Shaping an antibody against an XRE family transcriptional regulator

The site on this bacterial XRE family transcriptional regulator poses a mixed chemical problem. Its largely helical surface sets hydrophobic side chains beside flexible, charged ones. An antibody has to cover the former without stripping water from the latter and leaving them unpaired.

Target sequence: MKLYGYRGKSNISGLRIRQARVKRKFSQEDLAKKLQLIGLDITQKTISNIENGNRIVPDYELQFYAKVLQVGILWLLGMTDDKS

Starting antibody Fv: VH: QVQLQQSGADLVRPGASVKLSCTASGFILKNHWMHWVKQRPEQGLEWIGRIHAKKGKIKYAPKFQDKATLTADTSSNTAYLQLSSLTSEDTAVYYCGRDQLFESWGQGTTLTVSS VL: DIVMTQSQKLMSTSVGDRVSITCKASQIISDLIAWYQQKPGQSPKPLIYLANLRFTGVPDRFTGSGSGTDFTLTINNVQSDDLADYFCLQLDKDPRTFGAGTKLELK

The two are predicted to dock like this:
């Protein structure tokens, strides 16, 4: 197999990405559209896989999620409870 | 420095065709969506369509489906807008723009269609 | 097609004022809106995207707000350099559609 994991997941940010998206009342398709608008070519299916912990989140993607969801990167990574 | 250089102003007769160019510098054009926009004083800005040369995808606004043809030449890093069967309604300034948010715009090309 | 309506075609203001330019979409567009500035003889310059985010280099006296169908561009502490046309653009559905613009001029 080919994926390395962290505690059985391919990412650590997916849970907080989902949490922030739901709080903003964005569908996964809405989030995909907004990310594509700013230059991250990503599908609704890929966002679903990220949120479920089944797809690696490269570090360069985190700035896009943070910008669209209006949260801090450290919060996405679970390193703080401060969303900014 | 990202720059979009458009072809110079053109004066053409009704019924003719014209091909406007938009040459990119500072980035590889085929990796980006390239858009075209028409501007007239009374009608404002109208989106013509977009092309992604690497993906082989083109989308036209319905209003321009039979008027405009978008192409790109990756070897010259240039996007083209061809307009056919010109009428006075095609007299306008035409802009090219890069990516979905139009982060970069060309300087515009003035097209005048006159008998 | 989504119609973007800018009801004010011309607004007169003074340096130092606060100006609000509105744009109304004919249907919900989920913050997929941008704002541009255009001066005579120049191409449009990007100001705001995703309803409220500033493009790099845009002064923070330019702010965007609104949601759903009703969107606003606010210019605080208007400067003479801000005298221009301002357009909204919806990015939710094709064809992309622009508002007709609002011209900002000095009293």
């Amino acid at each position: 197999m080919k994926l390395y994991g962290y505690r059985g997941k391919s990412n650590i940010s997916g849970l907080r990405i989902r949490q922030a998206r739901v709080k903003r009342k964005f569908s996964q398709e809405d989030l995909a559209k907004k990310l594509q608008l700013i230059g991250l070519d990503i599908t609704q299916k890929t966002i679903s896989n990220i949120e479920n912990g089944n797809r690696i989140v490269p570090d360069y993607e985190l700035q896009f999620y943070a910008k669209v969801l209006q949260v801090g990167i450290l919060w996405l990574l679970g390193m703080t409870d401060d969303k900014s | 420095q990202v720059q979009l250089q458009q072809s110079g102003a053109d004066l053409v007769r009704p019924g003719a065709s014209v091909k406007l160019s938009c040459t990119a510098s500072g980035f590889i054009l085929k990796n980006h969506w390239m858009h075209w926009v028409k501007q007239r004083p009374e009608q404002g800005l109208e989106w013509i369509g977009r092309i992604h040369a690497k993906k082989g995808k083109i989308k036209y606004a319905p209003k321009f489906q039979d008027k405009a043809t978008l192409t790109a030449d990756t070897s010259s890093n240039t996007a083209y807008l061809q307009l056919s069967s010109l009428t006075s309604e095609d007299t306008a300034v035409y802009y090219c723009g890069r990516d979905q948010l139009f982060e970069s715009w060309g300087q515009g090309t003035t097209l005048t269609v006159s008998s | 097609d989504i119609v973007m309506t800018q009801s004010q075609k011309l607004m007169s203001t003074s340096v130092g004022d606060r100006v609000s330019i509105t744009c109304k979409a004919s249907q919900i567009i989920s913050d997929l809106i941008a704002w541009y500035q255009q001066k005579p003889g120049q191409s449009p310059k990007p100001l705001i995207y995703l309803a409220n985010l500033r493009f790099t280099g845009v002064p923070d006296r330019f702010t965007g707000s609104g949601s759903g169908t009703d969107f606003t561009l606010t210019i605080n502490n208007v400067q003479s350099d801000d005298l221009a046309d301002y357009f909204c653009l919806q990015l939710d559905k094709d064809p992309r559609t622009f508002g007709a613009g609002t011209k900002l001029e000095l009293k």

Antibody residues are marked VH or VL and numbered sequentially along each chain; unmarked residues belong to the target. All structures and outcomes here come from computation, and none is measured.

In the starting model, VH Gln100, VH Leu101, VL Leu50 and VL Leu91 gather around Leu37, while VL Leu32 lies against Lys33 and Lys34. Salt bridges join VH Lys55 to Asp41 and VL Asp92 to Lys33. Each mutant is built from and compared with the reference, the best design so far.

1. What happens when VH F102L is combined with VL D92Y? Result: The mutant is predicted to bind more tightly and becomes the reference. VL Tyr92 rests against Lys33, replacing the aspartate's salt bridge and backbone hydrogen bond. VL Ser30 loses a hydrogen bond to Lys34, but VL Lys93 no longer sits near the like charge of Lys33. Neither residue at VH 102 makes steady target contact, and the gain cannot be assigned to either mutation alone.

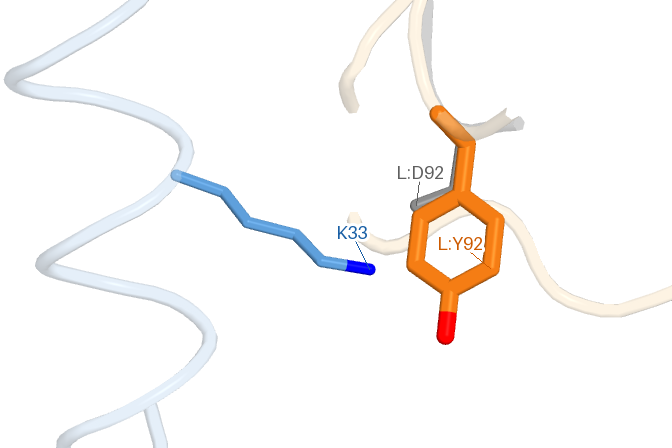
VL D92Y is shown with the old side chain in gray, the new one in orange and target Lys33 in blue. The close-ups each come from a single predicted structure, whose polar contacts are dashed; the description keeps to bonds found in a majority of the models.

2. How does VH L101A with VL Y92G fare? Result: A large reduction in affinity is expected, and the reference stays. The mutations remove side chains that lie against Leu37 and Lys33, respectively. Lost packing is a plausible cause, but the mutant cannot be placed reliably on the target.

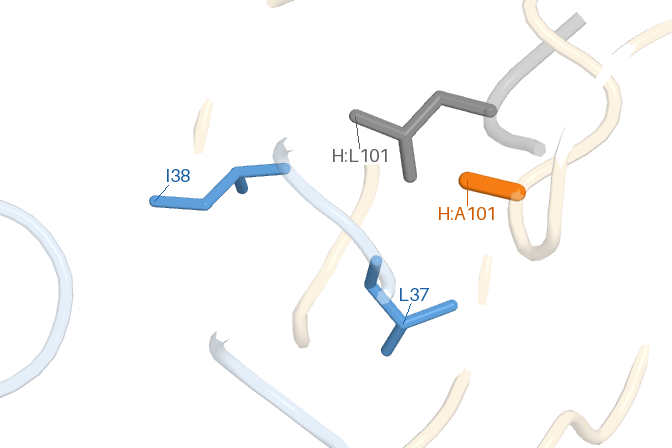
VH L101A is shown with target Leu37 and Ile38.

3. What does VL Y92Q do? Result: Predicted binding is about the same, so the tyrosine is kept. Glutamine hydrogen-bonds to Lys33 instead of packing against it, and VL Asp31 gains salt bridges to Arg24 and Lys34. Packing is lost between VH Leu101 and Leu37 and between VL Leu32 and Lys34, so gains and losses may cancel.

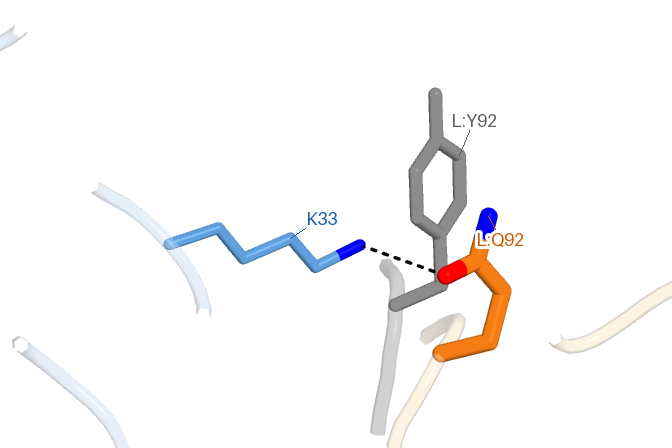
VL Y92Q is shown with target Lys33.

4. What follows from pairing VL D31P with VL L50I? Result: This mutant is predicted to bind far more weakly and is set aside. In the reference, VL Asp31 only grazes Phe26 and Lys34, while VL Leu50 sits against Lys34 and Leu37. The mutant's contacts are too uncertain to describe. Proline could distort its loop, or isoleucine's branching could spoil the fit.

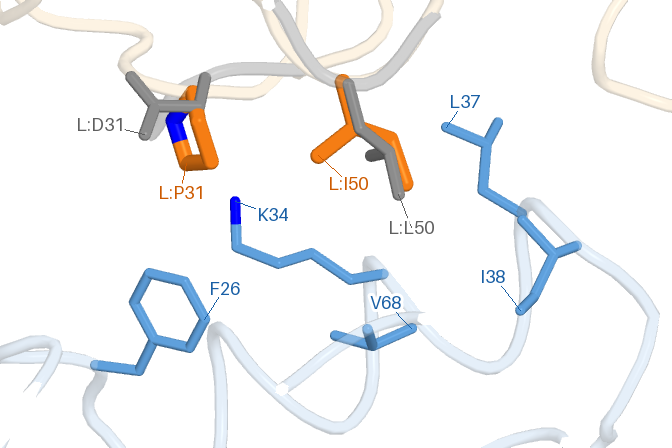
VL L50I and VL D31P are overlaid on the reference pose with target Phe26, Lys34, Leu37, Ile38 and Val68.

5. What about introducing asparagines with VL S30N and VL Y92N? Result: Expected affinity is essentially unchanged, and neither is adopted. VL Asn30 gives up the serine's hydrogen bonds to Asp30 and Lys34. In possible compensation, VL Asn92 trades packing for a backbone hydrogen bond with Lys33, and VL Asp31 forms a salt bridge with Lys34.

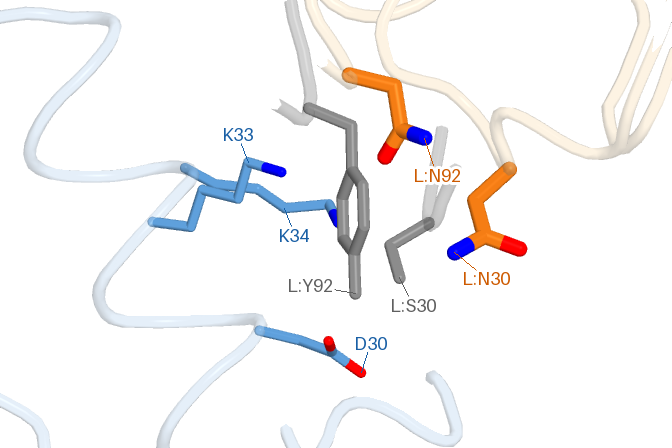
VL Y92N and VL S30N appear with target Asp30, Lys33 and Lys34.

6. How does VL L32D affect binding? Result: It is expected to enhance affinity and is carried forward. Where leucine lies against Lys33 and Lys34, aspartate forms a salt bridge with Lys34 and contacts Leu37. VL Asp31 also pairs with Arg24 and Lys34, although VL Leu50 and VL Tyr92 lose their lysine packing. Matching the charge of Lys34 appears to suit this CDR-L1 position better than covering its hydrocarbon stem.

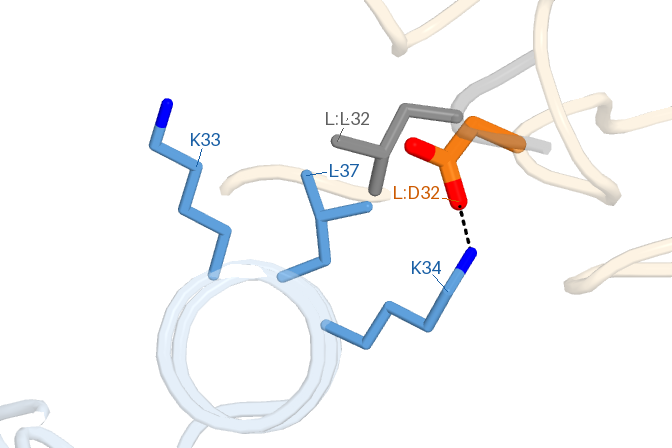
VL L32D is shown with target Lys33, Lys34 and Leu37.

7. What is the effect of VL L91Y in CDR-L3? Result: Much weaker binding is predicted, so leucine stays. Tyrosine still meets Leu37, but VL Asp32 no longer does, and VL Asp31 loses its salt bridge to Lys34. The ring may unsettle its neighbors, despite a new backbone hydrogen bond between VL Ser30 and Lys34.

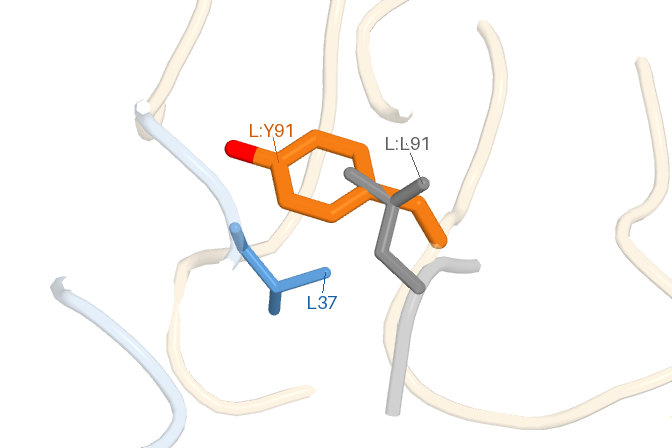
VL L91Y appears with target Leu37.

8. What comes of VL S30W in CDR-L1? Result: It is expected to reduce affinity sharply and is dropped. Serine hydrogen-bonds to Lys34, whereas tryptophan only brushes it, and the hydrogen bond from VL Asn52 to Gln70 also disappears. The bulky ring seems to sacrifice polar contacts without finding a surface to cover.

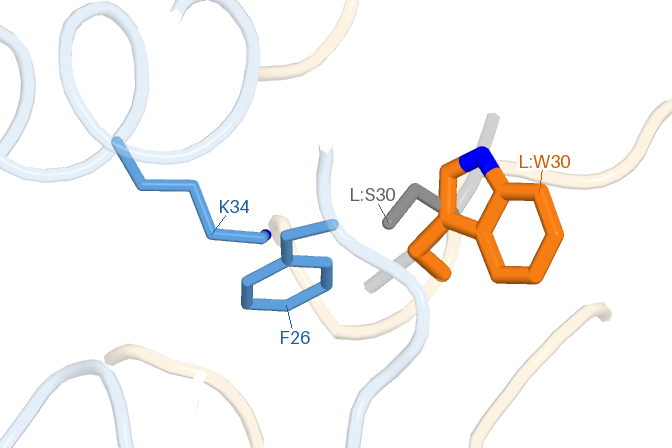
VL S30W is shown with target Phe26 and Lys34.

9. How does VL L50V in CDR-L2 compare? Result: The mutant is predicted to bind far more weakly, leaving the reference unchanged. Leucine nestles against Ile38 and Val68, while valine keeps only a glancing contact with Ile38. One carbon shorter, it probably lacks the reach for this hydrophobic patch.

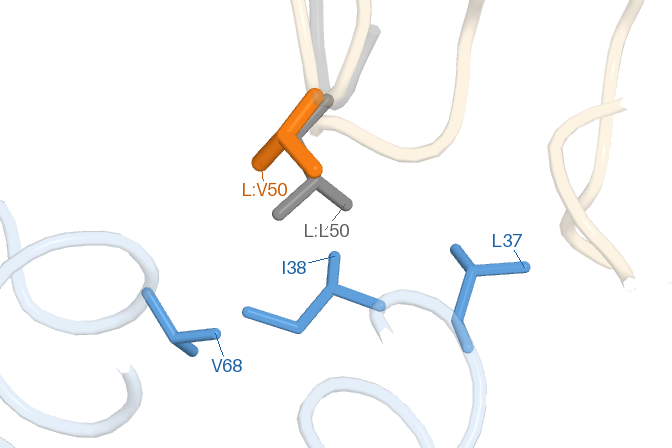
VL L50V is shown with target Leu37, Ile38 and Val68.

10. What do VH H32N and VL F55N do together? Result: The pair is expected to reduce affinity and is not kept. Neither position contacts the target steadily before or after, so the contacts do not explain the loss.

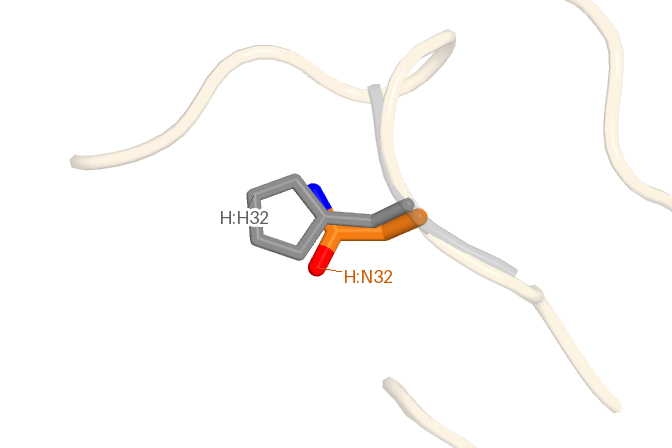
VH H32N is shown with no target residue near enough to draw.

11. What if CDR-H3 carries VH L101R? Result: Binding is predicted to be weaker, and the reference stands. Leucine covers Leu37 and Ile38, but arginine retains only Ile38. Its charged tip is probably a poor match for these nonpolar side chains.

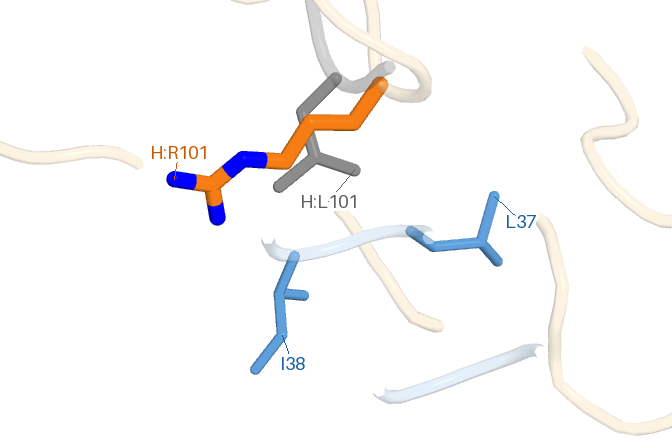
VH L101R appears with target Leu37 and Ile38.

12. How does VH K55D behave alongside VL L50V? Result: A large fall in affinity is expected, and both are discarded. Reversing the charge at VH 55 removes the salt bridge to Asp41, and VL Val50 again only skims Ile38. Because VL L50V alone already causes a large predicted loss, the cost of VH K55D remains unclear.

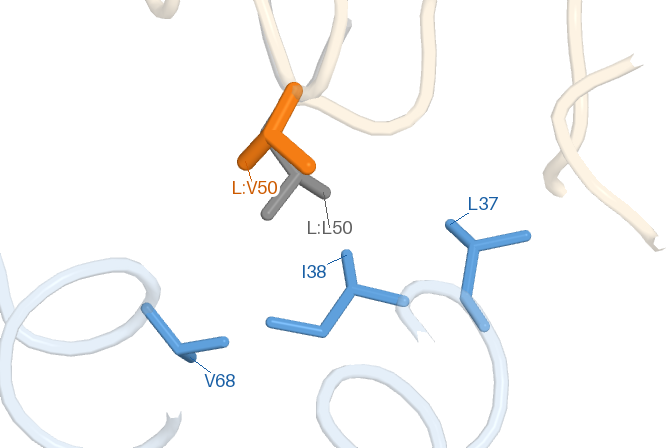
VL L50V is drawn with target Leu37, Ile38 and Val68.

13. What happens with VH L101V plus VL L50F? Result: This combination is predicted to bind more weakly, so both leucines remain. VL Phe50 adds Lys34 and Leu37 to the leucine's contacts with Ile38 and Val68. However, VH Val101 scarcely reaches Leu37 and Ile38, and VL Asp32 loses Leu37. The phenylalanine's own effect cannot be separated from the valine's.

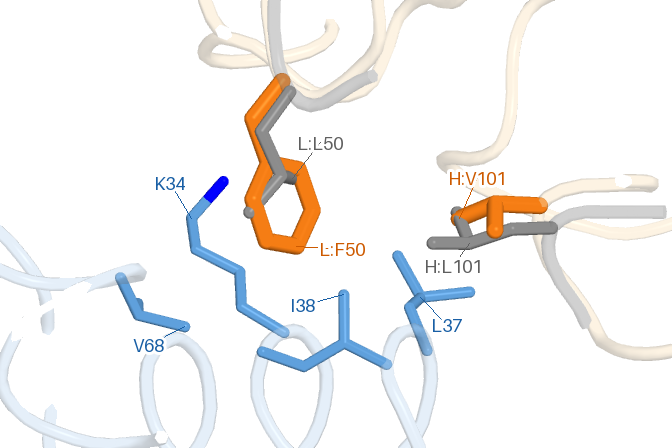
VL L50F and VH L101V appear with target Lys34, Leu37, Ile38 and Val68.

14. What does the isomer swap VL L91I bring? Result: It is expected to reduce affinity and is left behind. Isoleucine keeps the contact with Leu37, but VL Asp32 loses its own, as it does with VL Tyr91. This suggests that leucine's shape matters here as well as its hydrophobicity.

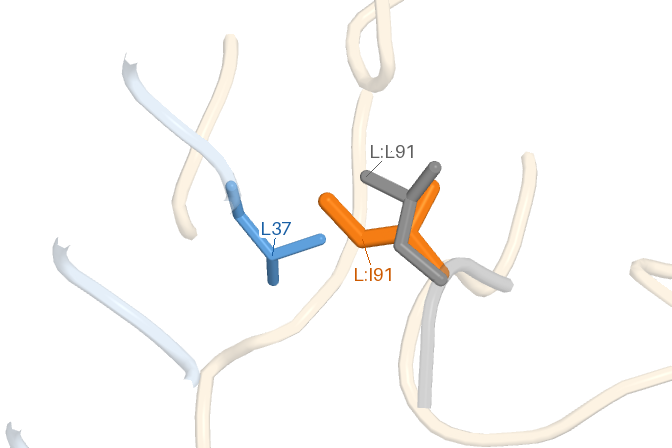
VL L91I is shown with target Leu37.

15. How does VL D31T in CDR-L1 fare? Result: Tighter binding is predicted, and the mutant becomes the reference. Threonine replaces the salt bridges to Arg24 and Lys34 with a hydrogen bond to Lys34. VL Leu50 leaves Ile38 for Lys34, while VL Leu91 and VL Tyr92 gain backbone hydrogen bonds with Lys33. A neutral residue beside VL Asp32 may let the surrounding loops settle more favorably.

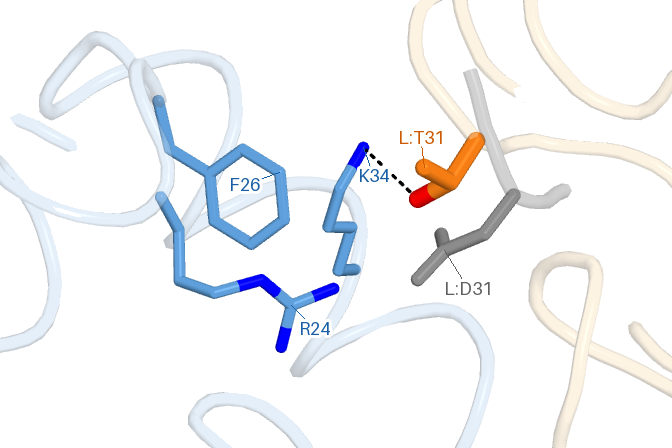
VL D31T is shown with target Arg24, Phe26 and Lys34.

The best design overall carries VH F102L with VL D31T, L32D and D92Y. It is predicted to bind far more tightly than the starting antibody, and its interface is modelled with confidence.

Final antibody Fv: VH: QVQLQQSGADLVRPGASVKLSCTASGFILKNHWMHWVKQRPEQGLEWIGRIHAKKGKIKYAPKFQDKATLTADTSSNTAYLQLSSLTSEDTAVYYCGRDQLLESWGQGTTLTVSS VL: DIVMTQSQKLMSTSVGDRVSITCKASQIISTDIAWYQQKPGQSPKPLIYLANLRFTGVPDRFTGSGSGTDFTLTINNVQSDDLADYFCLQLYKDPRTFGAGTKLELK

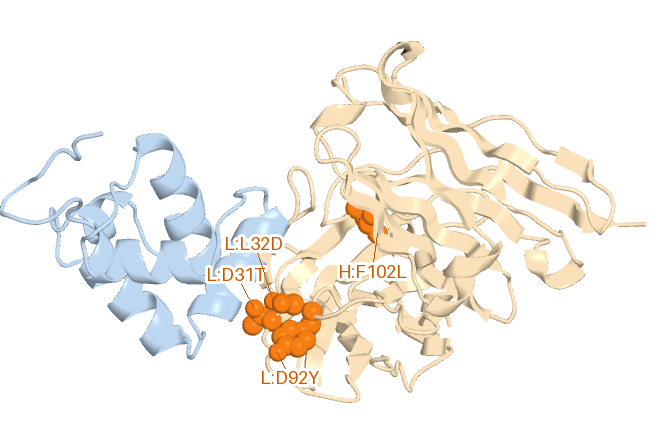
The whole final complex has the target in pale blue and the antibody in pale orange, with side chains that differ from the start as orange spheres.

What does this target want from a binder? The predictions favor a closely fitted hydrophobic center, with VH Leu101, VH Gln100 and VL Leu91 around Leu37, VL Tyr49 against Ile38, and VL Leu50 alongside. At Lys34 they favor small polar partners: an aspartate at VL 32 supported by neutral VL Ser30 and VL Thr31. Lys33 is held by backbone hydrogen bonds, and VL 92 seems tolerant, with glutamine doing about as well as tyrosine. VH Lys55 pairs with Asp41, VL Asn52 bonds to Gln70, and VL Leu53 lies against Lys67 and Gln70, though none is tested alone.

The predictions argue against valine at VL 50, arginine at VH 101, tyrosine or isoleucine at VL 91, and tryptophan at VL 30. They also caution against collecting salt bridges for their own sake, since negative charge is favored at VL 32 while a neutral side chain does better next door.